The target was an acyl carrier protein from Actinomycetes.

Target sequence: MSTDMGTDVGTDVLKDIVGMLVDVVGEDFLLDLDVGLDTTFNEDLALESIEFVALAEKLQRRYGERVEFAAFIAGMDLDQIMRMTVGDLVRHVESRLRPAGL

Starting nanobody (VHH), numbered sequentially along the chain: QVQLQESGGGLVQAGGSLRLSCAASGTIFRINLMGWYRQAPGKEREFVATIRSSGRTAYADSVKGRFTISRDNAKNTVYLQMNSLKPEDTAVYYCAVKAPVPPLSFFTDSYWGQGTQVTVSS

Co-folded model of the target and the binder:
């Protein structure tokens, strides 16, 4: 049986996103962080606008247009944005990948 | 909207110490990250040390154990204590901060000081 859950079993969305963050901000800025689900984008990662755009492009390249990252952000109020975590992004990505038939 | 005012540079003999300070002022909700970078003649600007609002720090390998970064959140000021200075530490040292552009935006922006010269003679 060749069905071993495919990429779903071997894929860790958190690991993918952490790798993207390393690519975007550089390892030096992440050495003091144990980046995980509770890591905040604003206070902990402190992304600049160009870094955020780069992350959005990596997400779209990796997971496709279904992720709708811009719409995800646009649906947040200011308090949600200021508290947004890597875990929130992981859960969003996972929710966009699960619908039956893709 | 964030202005940076640096002090503490100068000339010092190898083995000596200097303490750099950088005060941030202006319209400030918070400062997510404060740090120091340096640029020696003919070289690219390089990372030295950063400190987050949480107090977490990071250092370039070349300065670990000799330099200590700290911040005073009440004064929006970052410090770099430089001990056991070497001629290779000679550079212009730049203060940098990342802070929301204003106010409470999801994005931060980088603000840079004018730089202060540190010269370590052998």
């Amino acid at each position: 049986m060749s069905t071993d859950m495919g990429t779903d079993v071997g894929t860790d969305v958190l690991k993918d996103i952490v790798g993207m963050l390393v690519d975007v901000v550089g390892e030096d800025f992440l050495l003091d962080l144990d980046v995980g689900l509770d890591t905040t984008f604003n206070e902990d990662l402190a992304l600049e606008s160009i870094e955020f755009v780069a992350l959005a492009e990596k997400l779209q390249r990796r997971y496709g247009e279904r992720v709708e990252f811009a719409a995800f952000i646009a649906g947040m109020d200011l308090d949600q944005i200021m508290r947004m975590t890597v875990g929130d992004l992981v859960r969003h990505v996972e929710s966009r990948l699960r619908p039956a038939g893709l | 909207q964030v202005q940076l005012q640096e002090s503490g540079g100068g000339l010092v003999q190898a083995g000596g110490s200097l303490r750099l300070s950088c005060a941030a002022s202006g319209t400030i909700f918070r400062i997510n990250l404060m740090g120091w970078y340096r640029q020696a003649p003919g070289k690219e600007r390089e990372f030295v040390a950063t400190i987050r609002s949480s107090g977490r720090t990071a250092y370039a390998d070349s300065v670990k154990g000799r330099f200590t970064i700290s911040r005073d959140n009440a004064k929006n000021t970052v410090y770099l204590q430089m001990n056991s200075l070497k001629p290779e530490d000679t550079a212009v040292y730049y203060c940098a901060v990342k802070a929301p552009v204003p106010p409470l935006s999801f994005f931060t922006d980088s603000y840079w000081g004018q730089g202060t010269q540190v010269t370590v003679s052998s």

All structures and effects on binding described here are computed estimates, and none has been tested experimentally.

The first design carried D109T in the nanobody's CDR3. The starting sequence served as the parent and could not be placed reliably on the target, so D109 had no assignable contacts. Predicted affinity was essentially unchanged. Removing the negative charge left the binding mode unresolved.

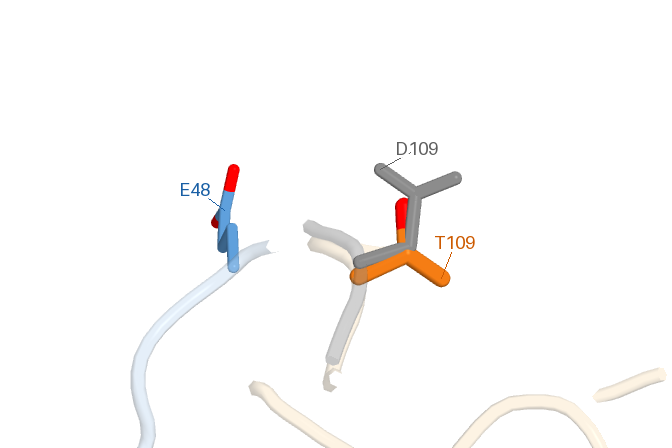
D109T near target E48, with the old side chain in gray, the new one in orange and target residues in blue. Only one of the repeated predictions is pictured each time, with dashes for its possible hydrogen bonds; some don't hold up in repeat predictions, and the text doesn't count them.

T108Y put a large aromatic side chain at the neighboring CDR3 position, where the contacts of the threonine were likewise unknown. The predicted effect was neutral, and the nanobody still had no well-defined position on the target.

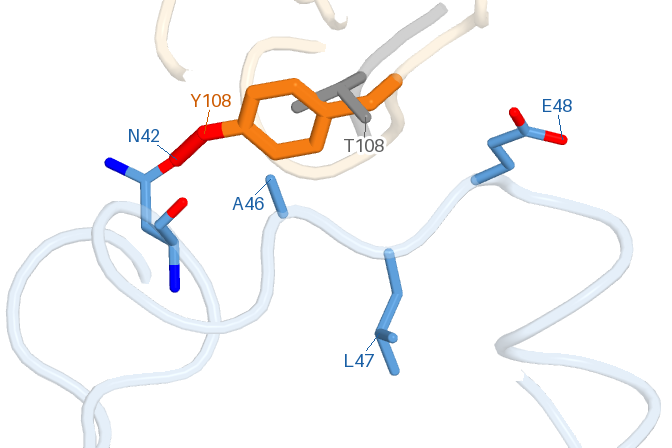
T108Y with target N42, A46, L47 and E48.

S110Y replaced a small CDR3 serine, also without known partners. Predicted affinity decreased. Neither this design nor the parent gave a dependable complex, so no contact could account for the decline.

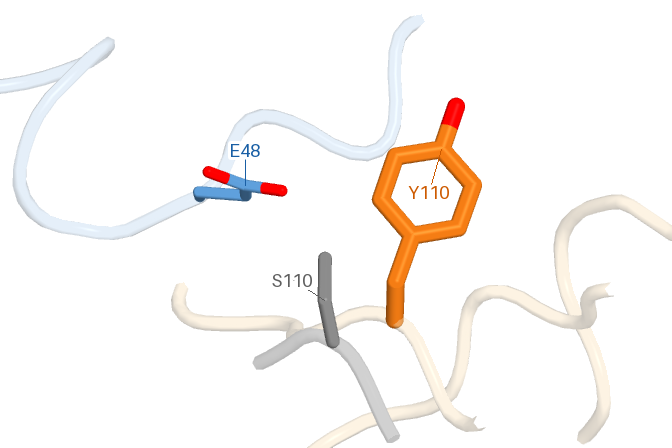
S110Y beside target E48.

F107Y added a hydroxyl to a CDR3 ring whose surroundings were undefined in the parent. The predicted effect was negligible. The orientation of the nanobody remained uncertain, leaving little to learn about this position.

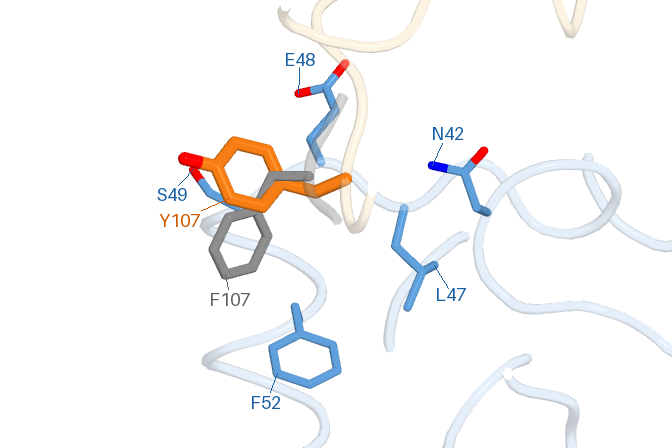
F107Y with target N42, L47, E48, S49 and F52.

L104Y exchanged a CDR3 leucine, again with no established contacts, for tyrosine. Predicted affinity stayed about level, and the added aromatic surface did not settle how the proteins met.

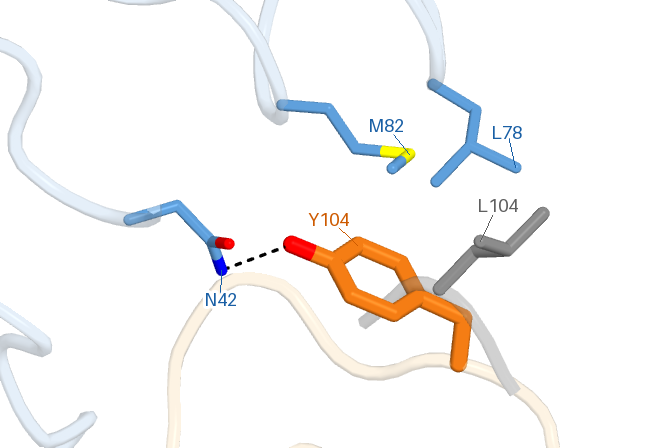
L104Y with target N42, L78 and M82.

T108N substituted an amide for the branched CDR3 threonine of the still unplaced starting sequence. The modelled interface improved greatly, and this design became the parent. A well-defined complex emerged in which N108 lay against target loop residues A46, L47 and E48. Its side chain hydrogen-bonded to the backbone of target N42 and L47, while its own backbone paired with that of L47. A compact amide can both donate and accept hydrogen bonds, which probably suited this exposed main chain better than threonine or tyrosine did.

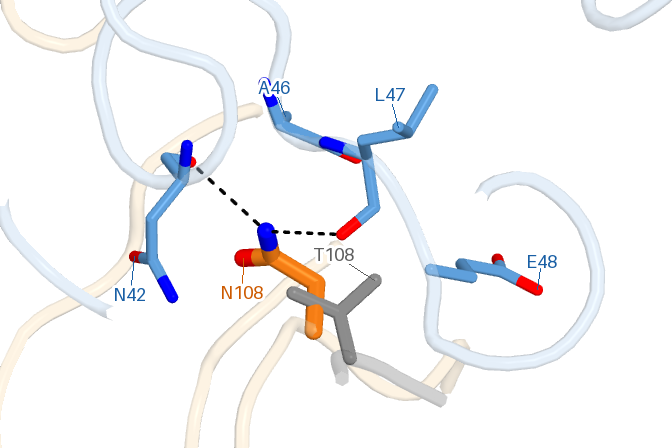
T108N with target N42, A46, L47 and E48.

P100R+N108T changed a CDR3 proline that rested on target M82 and restored threonine at the position bonded to the backbone of target N42 and L47. The predicted effect was negative. R100 touched target N42 and M82, and T108 hydrogen-bonded to the backbone of A46 and L47 but no longer to N42. Nanobody R30 and F106 also lost their bonds to target N42, although K98 gained one to the A46 backbone. The thinner network around N42 may explain the decline, but the two replacements could not be judged separately.

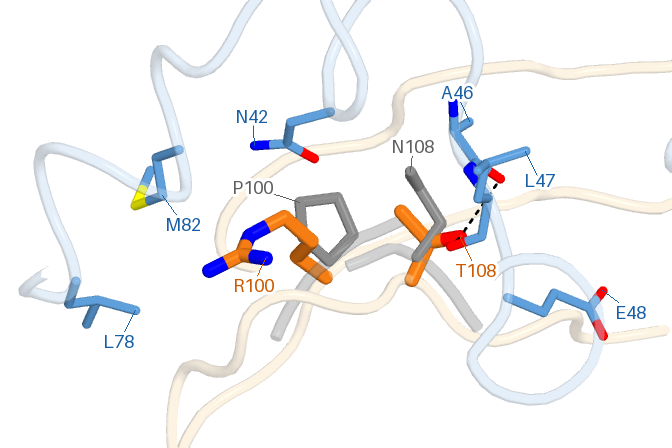
P100R+N108T with target N42, A46, L47, E48, L78 and M82.

K98T shortened a CDR3 lysine that lay against target F29, A46 and E48 and formed salt bridges with E48 and E51. Predicted affinity decreased sharply. The model no longer settled on a complex. Threonine has neither the reach nor the charge of lysine, suggesting that this acidic patch called for a long, basic side chain.

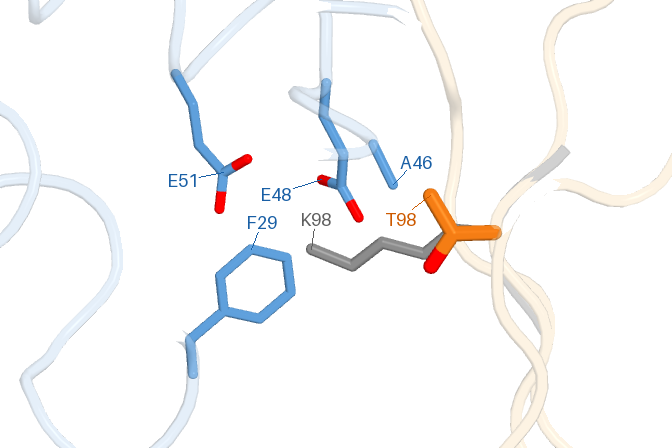
K98T with target F29, A46, E48 and E51.

K98R placed arginine at the same site, where the parent's lysine paired with target E48 and E51. The predicted effect was strongly positive, and R98 was carried forward alongside N108. Arginine kept the packing on target F29, A46 and E48 and the salt bridge to E51. It gave up the bridge to E48 but hydrogen-bonded to the A46 backbone. Elsewhere, nanobody R52 gained a bond to the backbone of target L45, and the backbone of nanobody S110 bonded to E48. The broad guanidinium group probably helped by engaging a carboxylate and the loop's main chain together.

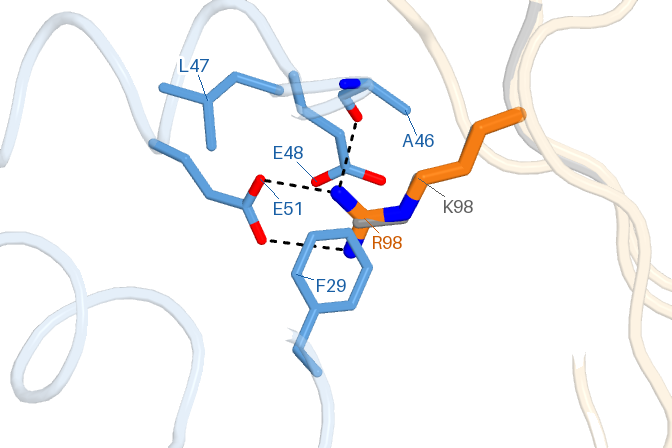
K98R with target F29, A46, L47, E48 and E51.

S105T+F107I altered a CDR3 serine that only grazed target S49 and a phenylalanine that packed against E48, S49, F52 and I81. The modelled interface deteriorated markedly. T105 made only marginal contact with target M82, and I107 retained only S49. Nanobody F106 shifted from target L78 to F52, while the newly acquired bonds from R52 and S110 disappeared. A shorter, branched residue at 107 may have filled the hydrophobic patch poorly, though a contribution from S105T could not be excluded.

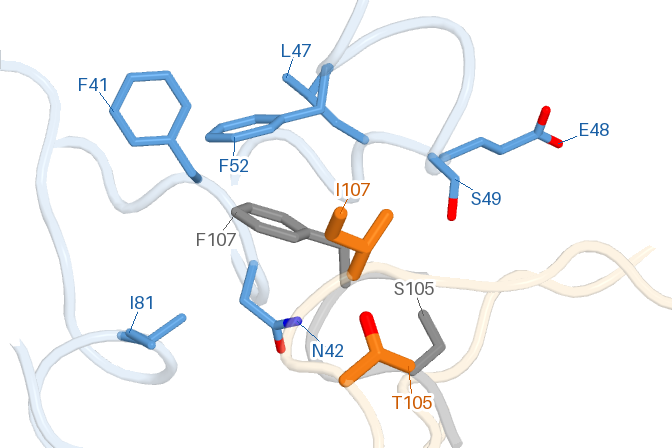
S105T+F107I with target F41, N42, L47, E48, S49, F52 and I81.

N32Y+N108E replaced two asparagines. N32 in CDR1 hydrogen-bonded to both the side chain and backbone of target N42 and touched E43 and A46, while N108 in CDR3 bonded to the backbone of N42 and L47. There was a large decrease in predicted affinity. Y32 merely rested on target N42 and E43. E108 made main-chain bonds to target L47 and S49, but the side-chain bonds were gone, as was the bond from nanobody R30 to N42. Glutamate cannot donate to backbone carbonyls and tyrosine is much bulkier than asparagine, so either replacement could have disrupted the network.

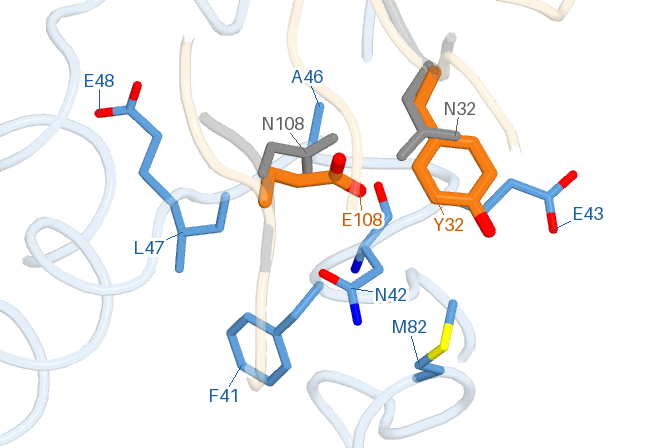
N32Y+N108E with target F41, N42, E43, A46, L47, E48 and M82.

A58I enlarged a CDR2 alanine that touched target D32. The modelled interface deteriorated. I58 contacted target L31 instead, nanobody R52 lost its packing and salt bridge with D32, and F107 lost contact with target E48. The extra bulk may have displaced this target loop, with the new hydrophobic contact failing to compensate.

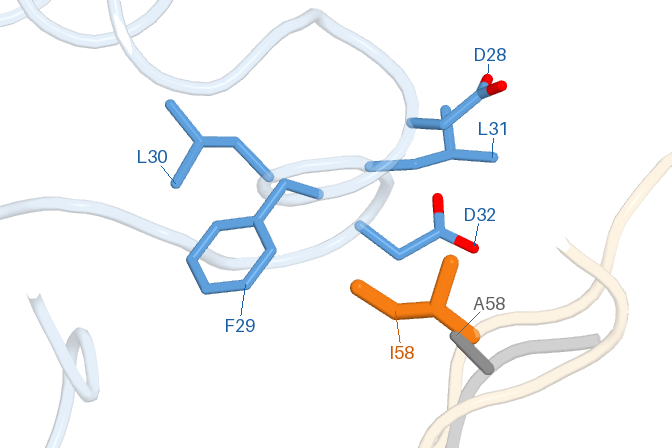
A58I with target D28, F29, L30, L31 and D32.

P100S+F107M changed the CDR3 proline on target M82 and the phenylalanine on E48, S49, F52 and I81. Predicted affinity hardly moved, and the parent was retained. S100 hydrogen-bonded to target N42, while nanobody R30 traded its bond to N42 for a salt bridge with E43. M107 packed against target F41, N42, E48, S49 and F52, and its backbone bonded to S49. At least in this pairing, a long, flexible hydrophobic residue seemed able to stand in for the ring.

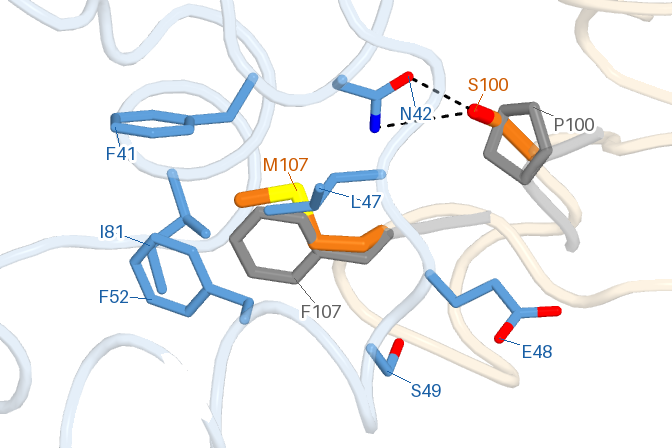
P100S+F107M with target F41, N42, L47, E48, S49, F52 and I81.

N32L+R98N removed the CDR1 amide bonded to target N42 and the CDR3 arginine that engaged F29, A46, E48 and E51. The predicted effect was strongly negative, and no reliable complex remained. Leucine has no side-chain hydrogen-bonding groups, and asparagine is short and uncharged. The result agreed with the need for a long cation at 98 suggested by K98T, but it did not isolate the cost of N32L.

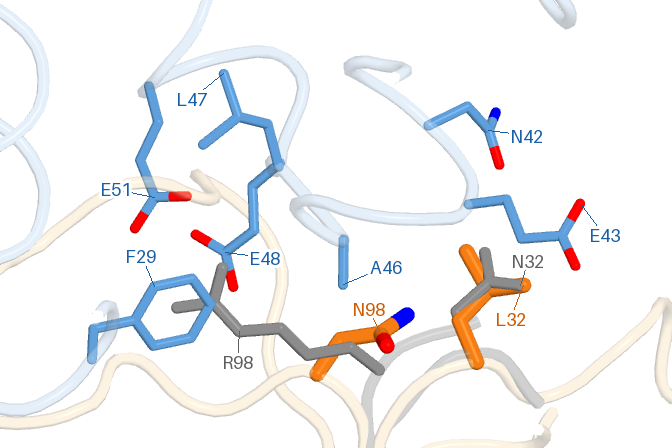
N32L+R98N laid onto the parent's pose, with target F29, N42, E43, A46, L47, E48 and E51.

P100L was a single replacement of the CDR3 proline touching target M82. The modelled interface neither improved nor deteriorated appreciably. L100 packed on target N42 instead, and nanobody R30 lost its hydrogen bond to that residue. As with P100S+F107M, neither the proline nor the R30 bond appeared essential.

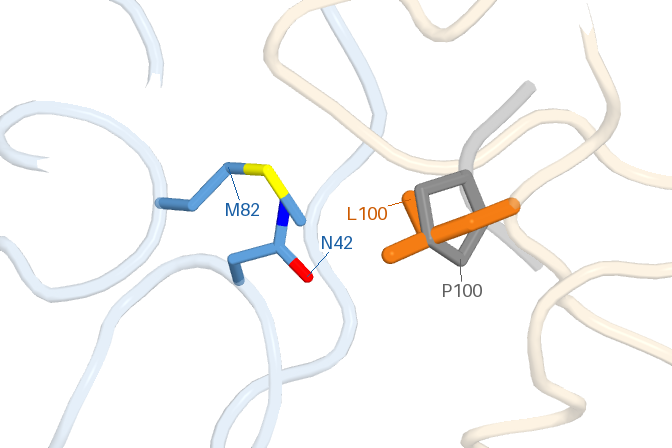
P100L with target N42 and M82.

R52Y replaced a CDR2 arginine that hydrogen-bonded to the backbone of target F29, D44 and L45, packed on D32 and L33, and formed a salt bridge with D32. Predicted affinity fell steeply. Y52 kept only the bond to target F29 and touched A46. Nanobody R56 and A58 also lost interactions with target D32, and new bonds from S53 to target E43 and from R56 to the D44 backbone did not make up the difference. A lone hydroxyl probably could not serve the cluster of backbone carbonyls that the guanidinium had reached.

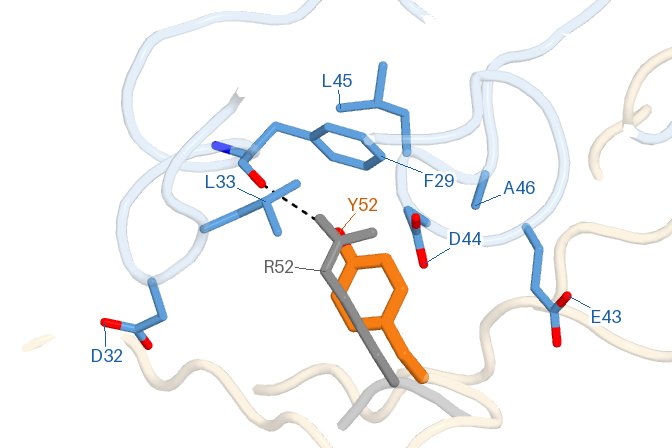
R52Y with target F29, D32, L33, E43, D44, L45 and A46.

T57I+S110D combined a change at a CDR2 threonine on the fringe of target D32 with one at the CDR3 serine whose side chain and backbone bonded to target E48. The modelled interface deteriorated substantially. I57 stayed just as peripheral, whereas D110 lost the hydrogen bonds and brought a negative charge close to E48. Nanobody R98 regained a salt bridge to E48 without rescuing the design. Repulsion between the carboxylates was the likeliest cause, although S110D was not tried alone.

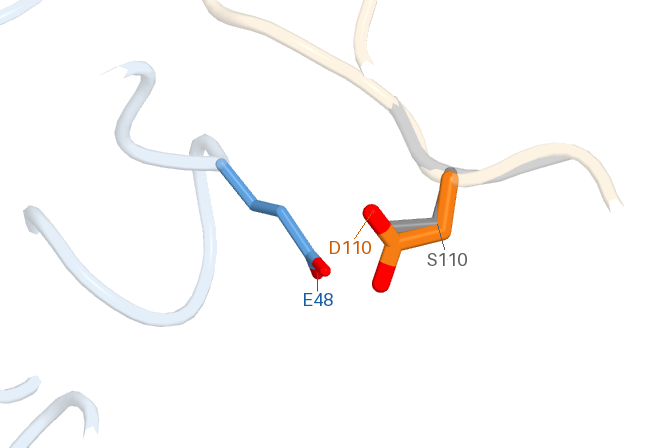
S110D beside target E48.

R52L put a purely hydrophobic side chain in place of the CDR2 arginine that bonded to the backbone of target F29, D44 and L45 and paired with D32. The predicted effect was large and negative. L52 touched only target D44 and made no hydrogen bonds, and nanobody R98 lost its packing on target F29. Together with R52Y, this suggested that the site needed arginine's reach and hydrogen-bond donors more than nonpolar bulk.

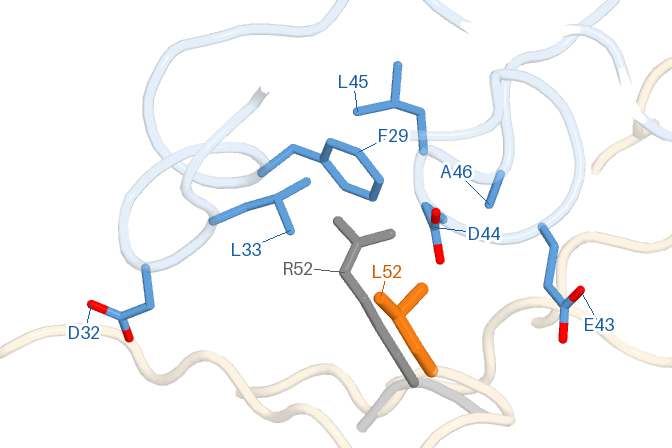
R52L with target F29, D32, L33, E43, D44, L45 and A46.

R56L+F106P replaced a CDR2 arginine that touched target D32 and bonded to its backbone, along with a CDR3 phenylalanine that packed on target L78 and bonded to N42 through its own backbone. Predicted affinity increased, and both replacements were kept. L56 packed against target D32 and L33. P106 preserved the bond to N42 and contacted I81 as well as L78. Nanobody A58 reached target L31 and R30 touched E43, while R52 lost its contacts with D32 and L33, salt bridge included, but kept its bonds to the target backbone. Leucine may have suited the partly hydrophobic loop, and proline may have stiffened CDR3, but their individual contributions were unresolved.

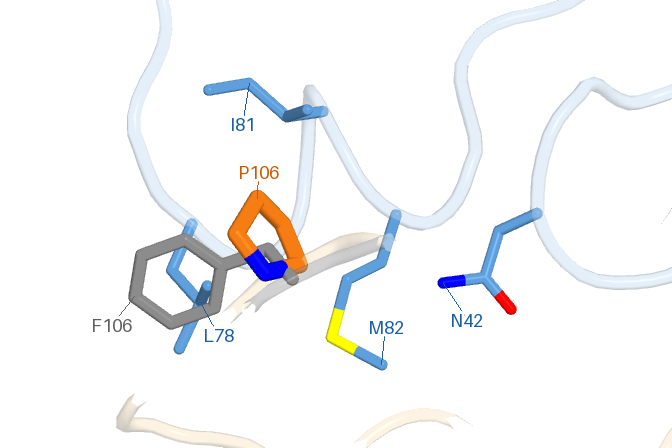
F106P with target N42, L78, I81 and M82.

The best design overall carried R56L+K98R+F106P+T108N. It had a confidently modelled interface and a far higher predicted affinity than the starting nanobody.

Its sequence: QVQLQESGGGLVQAGGSLRLSCAASGTIFRINLMGWYRQAPGKEREFVATIRSSGLTAYADSVKGRFTISRDNAKNTVYLQMNSLKPEDTAVYYCAVRAPVPPLSPFNDSYWGQGTQVTVSS

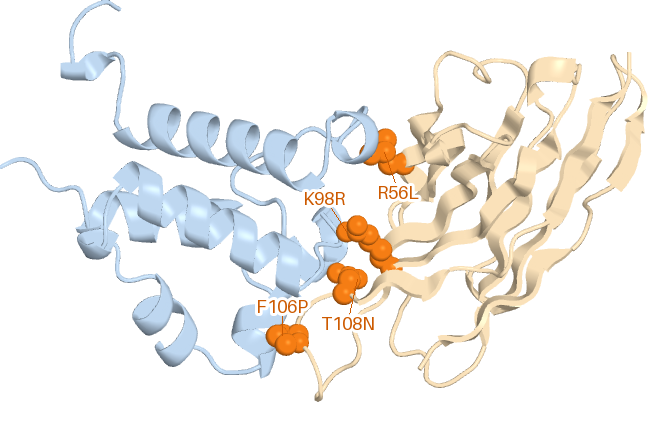
The whole final complex, with the target in pale blue, the nanobody in pale orange and the side chains that differ from the start as orange spheres.

Overall, the predictions favored a binder that offered hydrogen bonds to the exposed target backbone from N42 to L47. Nanobody R52 reached the main chain of target F29, D44 and L45, and those bonds appeared to matter more than its salt bridge to D32. Position 98 needed a long, basic residue, preferably arginine, to link the target's A46 backbone with E51. Asparagine was the best residue tried at 108, where it bridged target N42 and L47. Nanobody N32 also held target N42, and S110 bonded to E48, although the contacting N32 was only ever replaced together with another residue.

Around this polar center, the models favored hydrophobic contacts of the right shape. Nanobody F107 covered target F52 and I81, and methionine appeared tolerable in its place. P106 against target L78 and I81 and L56 against target L33 were favored as a pair, while position 100 accepted leucine with little change. The predictions argued against short, neutral residues at 98, tyrosine or leucine at 52, and a bulky branched residue at 58. With less certainty, because the evidence came from paired replacements, they also disfavored isoleucine at 107, loss of the amide at 32, and acidic side chains at 108 or 110, close to target E48.